# Reading an antibody interface on RecU

The target, the Holliday junction resolvase RecU from Clostridium: MQNQGKKFEQDFYNSFLSSHKKVFIYRLRDSSSAWNIGEKGRFTISNMCDFIAFYKKLLLLELKSFRGKSCPFTNIKKHQVVEMYNSQKNCDDVKAFFIFNFRDLKETYAVNINYIYNIYTERTRKSVSLNFCKENGTLIGQEIKRTRYSYNLKKFLEDIA

The starting binder, an antibody Fv: VH: QVKLVESGGGVVQPGRSLRLSCEASGFTVSDHPMHWVRQAPGKGLEWVAVIPRGGSNQYYADSVKGRFTISRDNSKNTVFMQMDSLRAEDTAVYYCHRKYEDYDYKGDYWGQGTLVTVSS VL: DIQMTQSPSTLSASVGDRVTITCRASQFIDDELAWYQQKPGKAPKLLIYKASSLQSGVPSRFSGSGSETHFTLTISSLQPDDVATYYCQELDELPYTFGQGTKVEIK

Structure prediction before any mutation:
């Protein structure tokens, strides 16, 4: 069976490419175990996010796909939250988002890093809930086309401008 | 210093429309989810609607879904509620509410309310 | 939608009495519950957030307890200023449902 998280990432990538003529999106390579060269030479390379993209601004996108009504913070890497936050804070032309895909609910939301950073660093929650995404994020429409999802990024791209 | 002021209430006949306004000061309205809560005379509180930060999607109580529309004009720092096809059971005081958030529990603010009366 | 059942509907007590109001959720809401006080002709005022945390400026005689589906607001020593209607609200899942209210009166 194909990994459902990788299917989400591929479908999102394809939808982003077809959303506008003047877009760019690039998947950052997974480097999680490539650099283990013994005990004293081990290197761990960890990407800031899943995708870098462009539409009017540089976009840093971390994608999470899961079942249920919440994404536990144990599934979110602290360095990604901090690095994405600092990148957006330090440059007006950088926007950073988590994209939360609630698989069994068939709902997807883009949430700006500022709101994730606030609840992550203040330890006021243990997870990012569906309800939090509804109040703080942009709904990304989705529909099934044959056996894959197509994501409607129009409103998301308009909000970036 | 945060202040919410509702207006636009009044007496209308069933089936008519009314537009409520909630003017915010002391903060930027688009930085927060904004809610409407109503209270029929002598009755309890009922949550009605929310417009999230993004403003791309809105949520409604089933009792008003399809008849009420929450919206926002950022240039006026104001939240609106368009109320169409009004019914007698919509008679209530309508409150604008900025609900506290996980990173600002002190930030819970209510307006004074505006009365809507739907006479039959 | 989540149903919030609040009891009692009306409560009459003497100054200095311990007063207890309960609120039950129809499903698990963890600690996503707030308590409000409302005096006649006024907007509601937040007393308790996250089931048990006291809002700034609220007298320490107010306390909240409970989790999951059963919640309690306690006034340890009722004062004349506490005559009001009290509401719980779940904040776990839209639509955010209120309890029906408890009117507290002095004998």
């Amino acid at each position: 069976m194909q990994n459902q998280g990788k299917k989400f990432e591929q479908d999102f990538y394809n939808s982003f490419l077809s959303s506008h003529k003047k877009v760019f999106i690039y998947r950052l390579r997974d480097s999680s175990s490539a650099w283990n060269i013994g005990e004293k030479g081990r290197f761990t390379i960890s990407n800031m996010c899943d995708f870098i993209a462009f539409y009017k601004k540089l976009l840093l996108l971390e994608l999470k796909s899961f079942r249920g009504k919440s994404c536990p913070f144990t599934n979110i890497k602290k360095h990604q939250v901090v690095e994405m936050y600092n990148s957006q804070k330090n440059c007006d032309d950088v926007k950073a988002f988590f994209i939360f895909n609630f698989r069994d609910l068939k709902e997807t939301y883009a949430v700006n890093i500022n709101y994730i950073y606030n609840i992550y660093t203040e330890r006021t929650r243990k997870s990012v809930s569906l309800n939090f995404c509804k109040e703080n994020g942009t709904l990304i429409g989705q529909e099934i086309k044959r056996t894959r999802y197509s994501y409607n990024l129009k409103k998301f791209l308009e909000d970036i401008a | 210093q945060v202040k919410l002021v509702e207006s636009g209430g009044g007496v209308v006949q069933p089936g008519r429309s009314l537009r409520l306004s909630c003017e915010a000061s002391g903060f930027t309205v688009s930085d927060h989810p904004m809610h409407w809560v109503r209270q029929a005379p002598g009755k309890g509180l009922e949550w009605v609607a929310v417009i999230p930060r993004g403003g791309s999607n809105q949520y409604y109580a089933d009792s008003v879904k399809g008849r009420f529309t929450i919206s926002r004009d950022n240039s006026k720092n104001t939240v609106f509620m368009q109320m169409d096809s009004l019914r007698a059971e919509d008679t209530a005081v309508y409150y604008c509410h900025r609900k506290y958030e996980d990173y600002d529990y002190k930030g819970d603010y209510w307006g004074q309310g505006t009365l809507v009366t739907v006479s039959s | 939608d989540i149903q919030m059942t609040q009891s009692p509907s009306t409560l009459s007590a003497s100054v200095g009495d311990r007063v207890t109001i309960t609120c039950r959720a129809s499903q698990f809401i963890d600690d996503e519950l707030a308590w409000y006080q409302q005096k006649p002709g006024k907007a509601p005022k937040l007393l308790i957030y996250k089931a048990s945390s006291l809002q700034s400026g609220v007298p320490s005689r107010f306390s909240g307890s409970g989790s999951e589906t059963h919640f309690t607001l306690t006034i340890s020593s009722l004062q004349p200023d506490d005559v009001a209607t009290y509401y719980c609200q779940e904040l776990d899942e839209l639509p955010y449902t209120f309890g029906q209210g408890t009117k507290v009166e002095i004998k």

HC and LC mark the binder's heavy and light chains, each numbered sequentially rather than by an antibody scheme. Residues without a chain label belong to the target.

The site was largely helical, with one stretch carrying Tyr115, Asn118 and Ile119 and another carrying Asn131, Lys134, Glu135 and Asn136. Helical Lys155 and Asp159 and the loop residues Lys69, Arg125 and Leu139 completed its main features. All structures and binding changes described here came from a computational model, and none was measured.

Each design was made from the best one so far, called the parent, and compared with it.

## 1. HC R53M and LC L94T

HC Arg53, in CDR-H2, lay against Tyr115, hydrogen-bonded to Asn136 and made a backbone-to-backbone hydrogen bond with Glu135. LC Leu94, in CDR-L3, touched Lys134 and bonded through its backbone to Asn131.

This design was predicted to bind far more weakly than the parent. The model could not place it reliably, leaving no new contacts to read. Methionine lacks arginine's hydrogen-bond donors and threonine lacks leucine's reach, so either could have contributed.

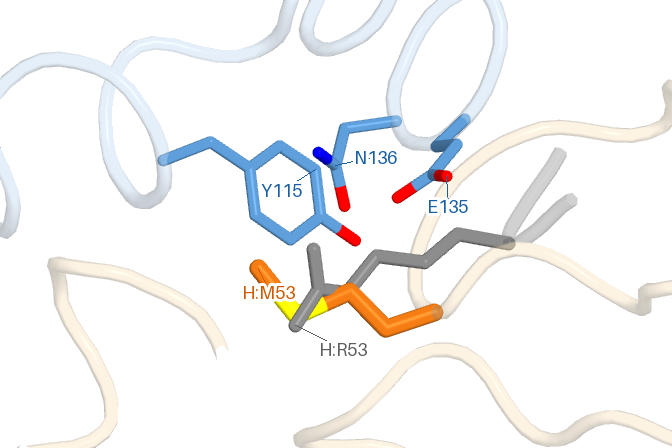
HC R53M is shown near Tyr115, Glu135 and Asn136, with the old side chain gray, the new one orange and target residues blue. In every panel, a dashed line is a polar contact in that particular model; the text follows the consensus of the predictions, so the two can differ.

## 2. HC N57S and HC Y105F

HC Asn57, in CDR-H2, rested on Leu139, while HC Tyr105, in CDR-H3, only grazed Thr124.

The predicted effect on binding was neutral, and the parent stayed. HC Ser57 brushed Thr138 and Leu139, and HC Phe105 remained marginal. A smaller polar residue and the loss of a peripheral hydroxyl apparently cost little together.

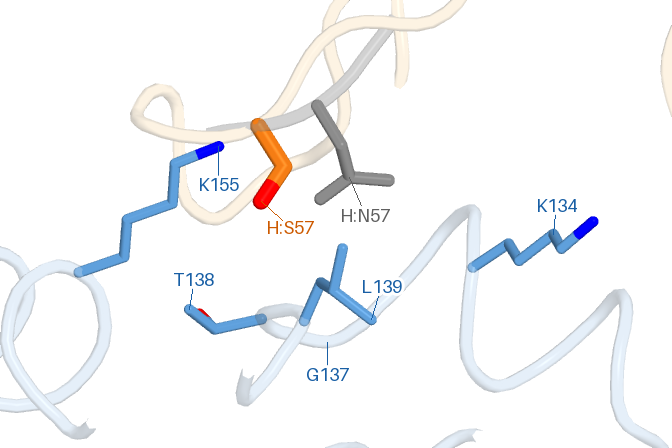
HC N57S is shown near Thr138 and Leu139.

## 3. LC L94T

This design replaced only LC Leu94, the neighbor of Lys134 and Asn131.

The replacement was predicted to be strongly detrimental, and no dependable pose emerged. It was therefore enough to account for a loss like that of design 1. Short, polar threonine probably could not cover the hydrocarbon stem of Lys134 as leucine did.

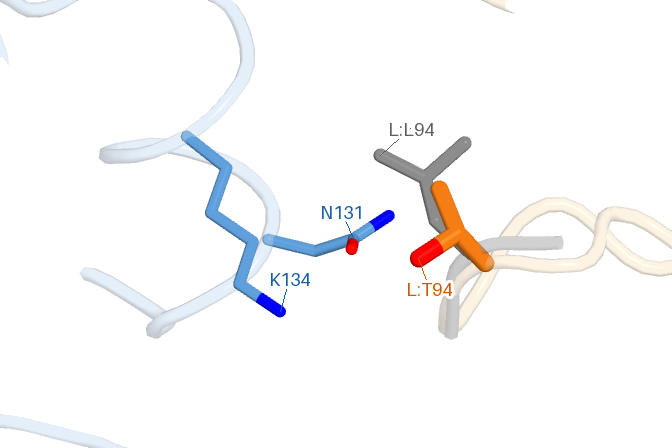
LC L94T is shown with Asn131 and Lys134.

## 4. HC P33M

HC Pro33, in CDR-H1, sat against Glu135.

The modelled interaction suffered greatly, and the binder's position became uncertain. A long, flexible methionine may have crowded Glu135, or the loop may have needed proline's rigidity.

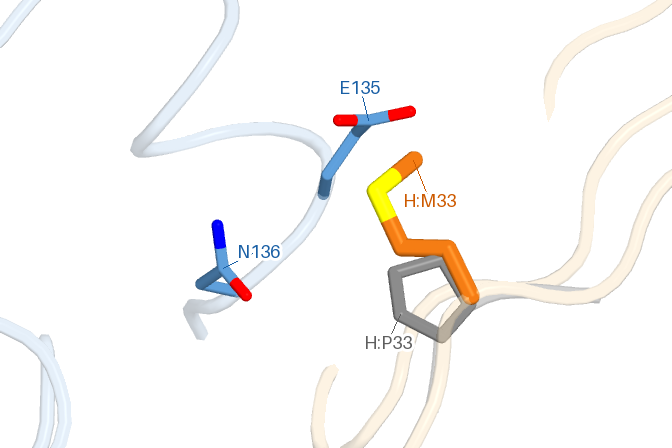
HC P33M, laid onto the parent's pose, is shown with Glu135 and Asn136.

## 5. HC G54P and HC Y103F

HC Gly54, in CDR-H2, had no steady target contact. HC Tyr103, in CDR-H3, lay against Asn118.

This design was predicted to bind more strongly and became the parent, carrying both replacements forward. HC Pro54 packed against Asn136 and Gly137, HC Phe103 reached Ile119 as well as Asn118, and HC Asn57 gained a hydrogen bond to the Leu139 backbone. Proline may have steadied CDR-H2, while phenylalanine could suit the nonpolar Ile119, but their contributions were not separated.

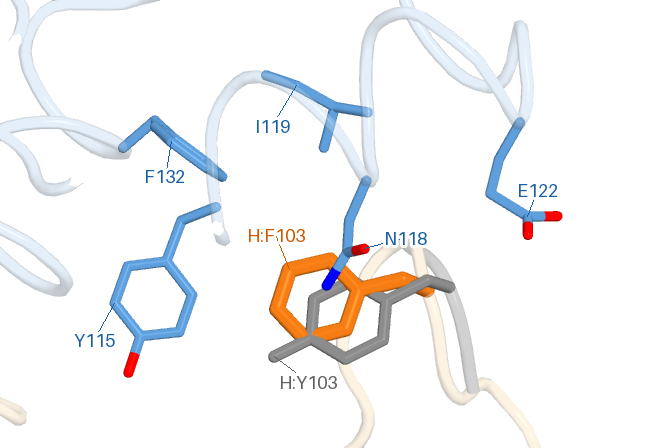
HC Y103F is shown near Asn118, Ile119 and Glu122.

## 6. HC S56Y and HC F103M

In the new parent, HC Ser56 of CDR-H2 touched Lys155, bonded to it through the backbone and hydrogen-bonded to Asp159. HC Phe103 covered Asn118 and Ile119.

The prediction for this pair was unfavorable. HC Tyr56 merely rested on Asp159, without either hydrogen bond, and HC Met103 traded Ile119 for Tyr115 while keeping Asn118. Lost polar bonds or poorer nonpolar packing could each have mattered.

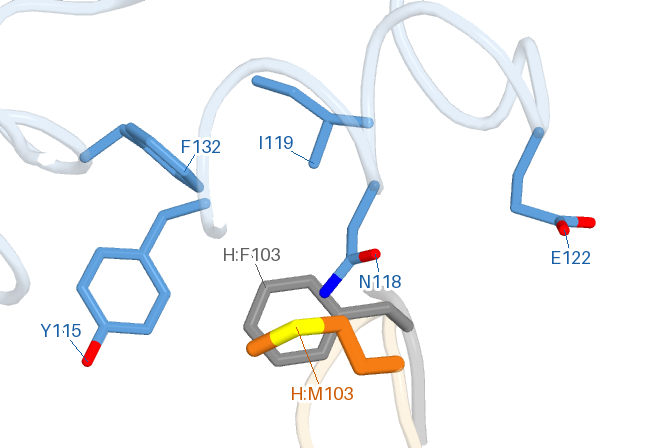
HC F103M is shown near Tyr115, Asn118 and Ile119.

## 7. HC R53N and HC D102W

HC Arg53 engaged Tyr115, Glu135 and Asn136. HC Asp102, in CDR-H3, formed a salt bridge with Arg125.

Together the replacements were expected to be highly detrimental to binding. HC Asn53 hydrogen-bonded to Tyr115 and Asn136 but lost the backbone bond to Glu135. HC Trp102 left Arg125 for Asn118, Ile119 and Phe132, and HC Pro52 came away from Lys134. The new contacts seemingly did not repay the lost ones.

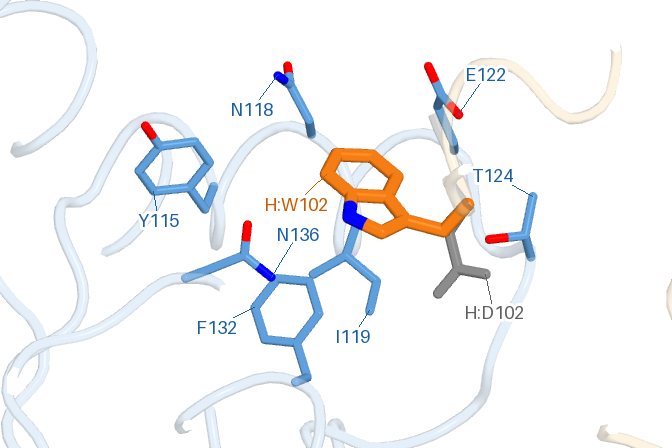
HC D102W is shown near Asn118, Ile119 and Phe132.

## 8. HC P52L and HC D102W

HC Pro52, in CDR-H2, fitted against Lys134 and Glu135, and HC Asp102 paired with Arg125.

The computed interaction suffered severely, with no trustworthy pose. Both designs containing HC Trp102 had fared poorly, which suggested that the acid mattered, although it was never replaced alone. Leucine might also have disturbed the shape of CDR-H2.

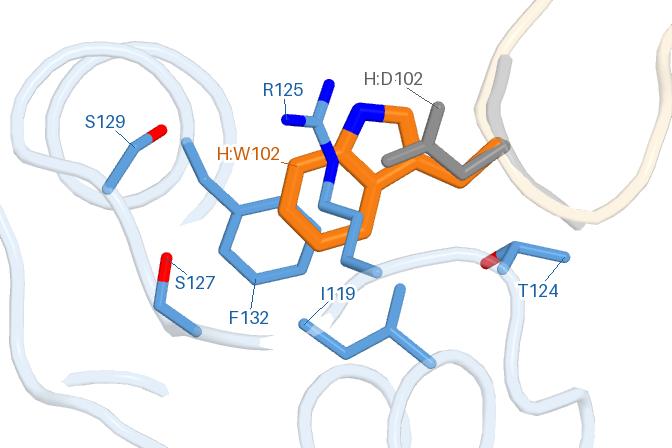
HC D102W, laid onto the parent's pose, is shown near Ile119, Arg125 and Phe132.

## 9. HC R53H and LC E93D

HC Arg53 again started against Tyr115, Glu135 and Asn136. LC Glu93, in CDR-L3, made a salt bridge with Lys69.

This design was predicted to bind much more weakly than the parent. HC His53 kept all of arginine's partners, but LC Asp93 only skimmed Lys69 and Asn131, and HC Phe103 lost Ile119. Aspartate was probably too short for the salt bridge, though a cost from histidine could not be excluded.

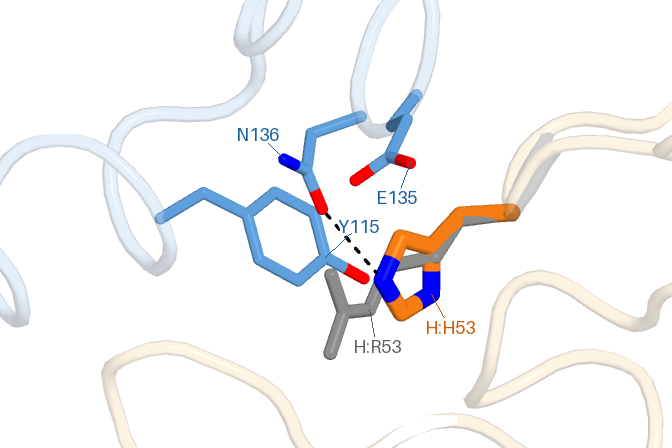
HC R53H is shown with Tyr115, Glu135 and Asn136.

## 10. HC P54Y

HC Pro54 nestled against Asn136 and Gly137.

The model judged the replacement unfavorable for binding. HC Tyr54 touched Tyr115 and Asn136 but not Gly137, and HC Phe103 slipped off Ile119. The larger ring may have shifted the binder, and the loop also lost proline's backbone constraint.

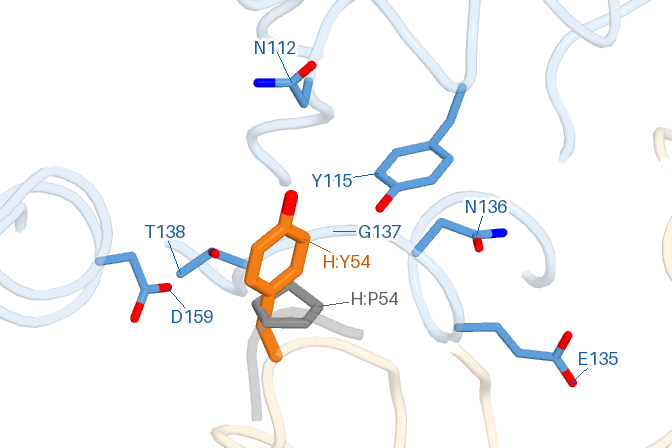
HC P54Y is shown near Tyr115, Asn136 and Gly137.

## 11. HC S56Y

This design changed only HC Ser56, which was hydrogen-bonded to Lys155 and Asp159.

The replacement was predicted to be detrimental. As in design 6, tyrosine lay on Asp159 and made neither bond. Serine's small size probably let the backbone approach Lys155 while its hydroxyl reached the acid. HC Tyr56 could thus explain the earlier loss, leaving the effect of HC Met103 unresolved.

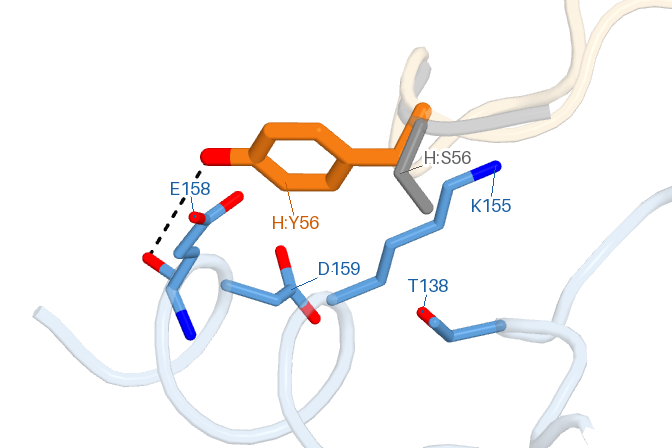
HC S56Y is shown near Lys155 and Asp159.

## 12. HC K99L

HC Lys99, in CDR-H3, formed a salt bridge with Glu135.

The predicted interaction suffered heavily, and the model settled on no reliable arrangement. Glu135 was surrounded by binder residues, so leucine likely left an enclosed negative charge without its counter-charge.

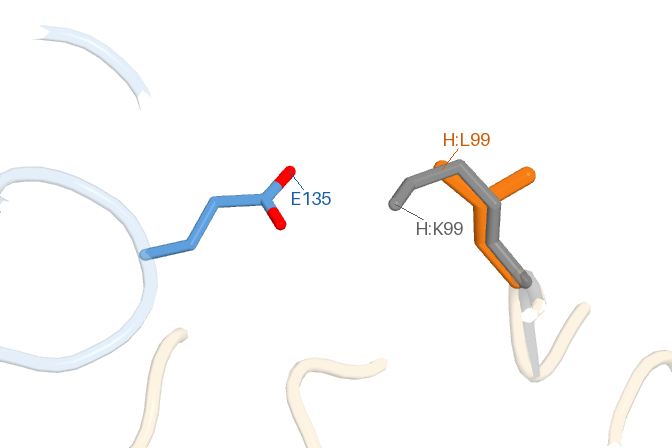
HC K99L, laid onto the parent's pose, is shown with Glu135.

## 13. HC F103Y and LC E32D

HC Phe103 lay on Asn118 and Ile119. LC Glu32, in CDR-L1, made a second salt bridge to Arg125.

This design was predicted to bind about as strongly as the parent, which was retained. HC Tyr103 kept both contacts and added Glu122, and LC Asp32 still paired with Arg125. Either aromatic ring and either acid seemed workable. This hinted that HC Pro54 had supplied the gain in design 5, though the two replacements here might have offset each other.

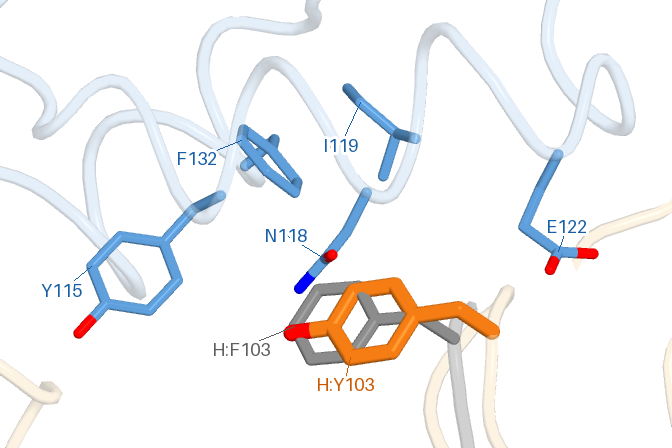
HC F103Y is shown near Asn118, Ile119 and Glu122.

## 14. HC N57M

HC Asn57 touched Leu139 and hydrogen-bonded to its backbone.

The computed effect on binding was very unfavorable, and no clear pose was found. Methionine's side chain could not supply that bond. However, serine had been tolerated with little contact in design 2, on the earlier parent, so methionine's length may have been the greater problem.

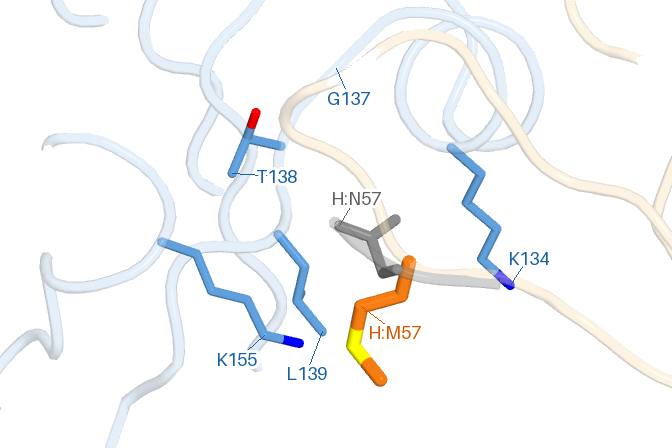
HC N57M, laid onto the parent's pose, is shown near Thr138 and Leu139.

## 15. LC Y96W

LC Tyr96, in CDR-L3, packed against Asn131 and Glu135 and hydrogen-bonded to both.

The replacement was expected to harm binding greatly, and the complex could not be modelled with confidence. Tryptophan is wider and lacks a hydroxyl that can both donate and accept hydrogen bonds, so it probably could not bridge the two residues.

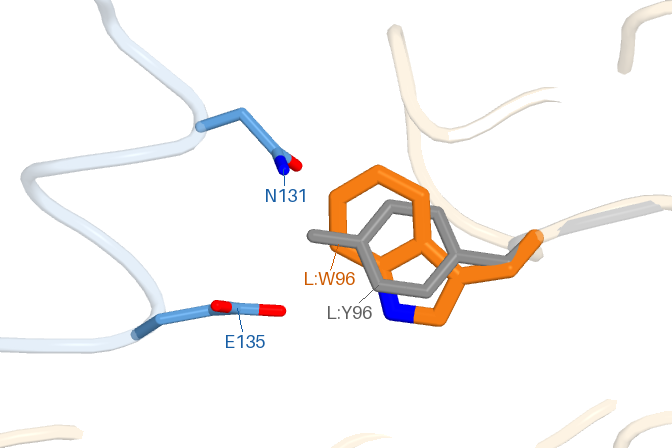
LC Y96W, laid onto the parent's pose, is shown with Asn131 and Glu135.

## 16. LC D92R

LC Asp92, in CDR-L3, had only a glancing contact with Asn131.

The modelled interaction benefited, and this design became the parent. LC Arg92 and LC Leu91 each made a backbone hydrogen bond to Asn131, while LC Leu94 gave up its own. No new salt bridge appeared, so the gain may have come from a resettling of the loop. The contacts did not explain why arginine encouraged it.

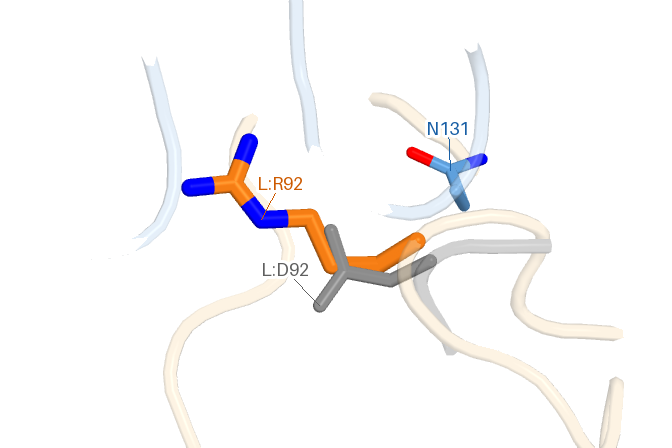
LC D92R is shown with Asn131.

## The resulting design and what the site wanted

The best design carried HC G54P, HC Y103F and LC D92R: VH: QVKLVESGGGVVQPGRSLRLSCEASGFTVSDHPMHWVRQAPGKGLEWVAVIPRPGSNQYYADSVKGRFTISRDNSKNTVFMQMDSLRAEDTAVYYCHRKYEDFDYKGDYWGQGTLVTVSS VL: DIQMTQSPSTLSASVGDRVTITCRASQFIDDELAWYQQKPGKAPKLLIYKASSLQSGVPSRFSGSGSETHFTLTISSLQPDDVATYYCQELRELPYTFGQGTKVEIK

It was predicted to bind far more strongly than the start, with moderate confidence in the modelled interface.

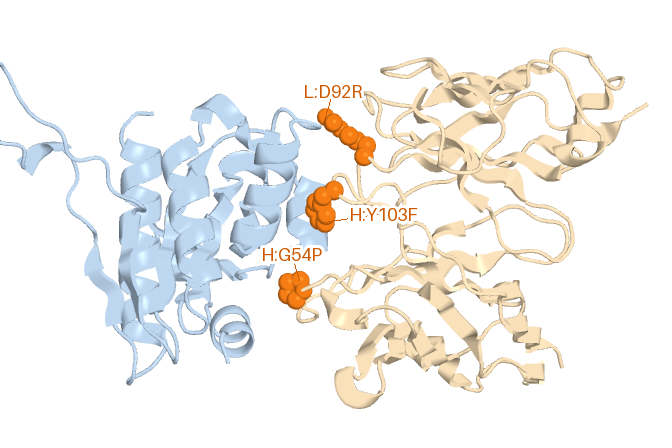
The final complex is shown with the target pale blue, the binder pale orange and the side chains that differ from the start as orange spheres.

The predictions favored a close fit around the helix from Asn131 to Asn136. Glu135 called for a positive charge at HC 99, tyrosine at LC 96 and compact proline at HC 33. Beside it, leucine at LC 94 covered Lys134, and arginine at LC 92 was preferred as the CDR-L3 backbone met Asn131.

Along CDR-H2, the model preferred proline at HC 54 and small polar residues at HC 56 and HC 57. An aromatic ring at HC 103 suited Asn118 and Ile119, and either acid at LC 32 appeared to serve Arg125. HC Pro52, HC Arg53, HC Asp102 and the long acid LC Glu93 seemed worth keeping, although each was replaced only in combination.

The predictions argued against adding bulk at these close contacts, shortening LC Leu94, or trading salt bridges and hydrogen bonds for hydrophobic surface.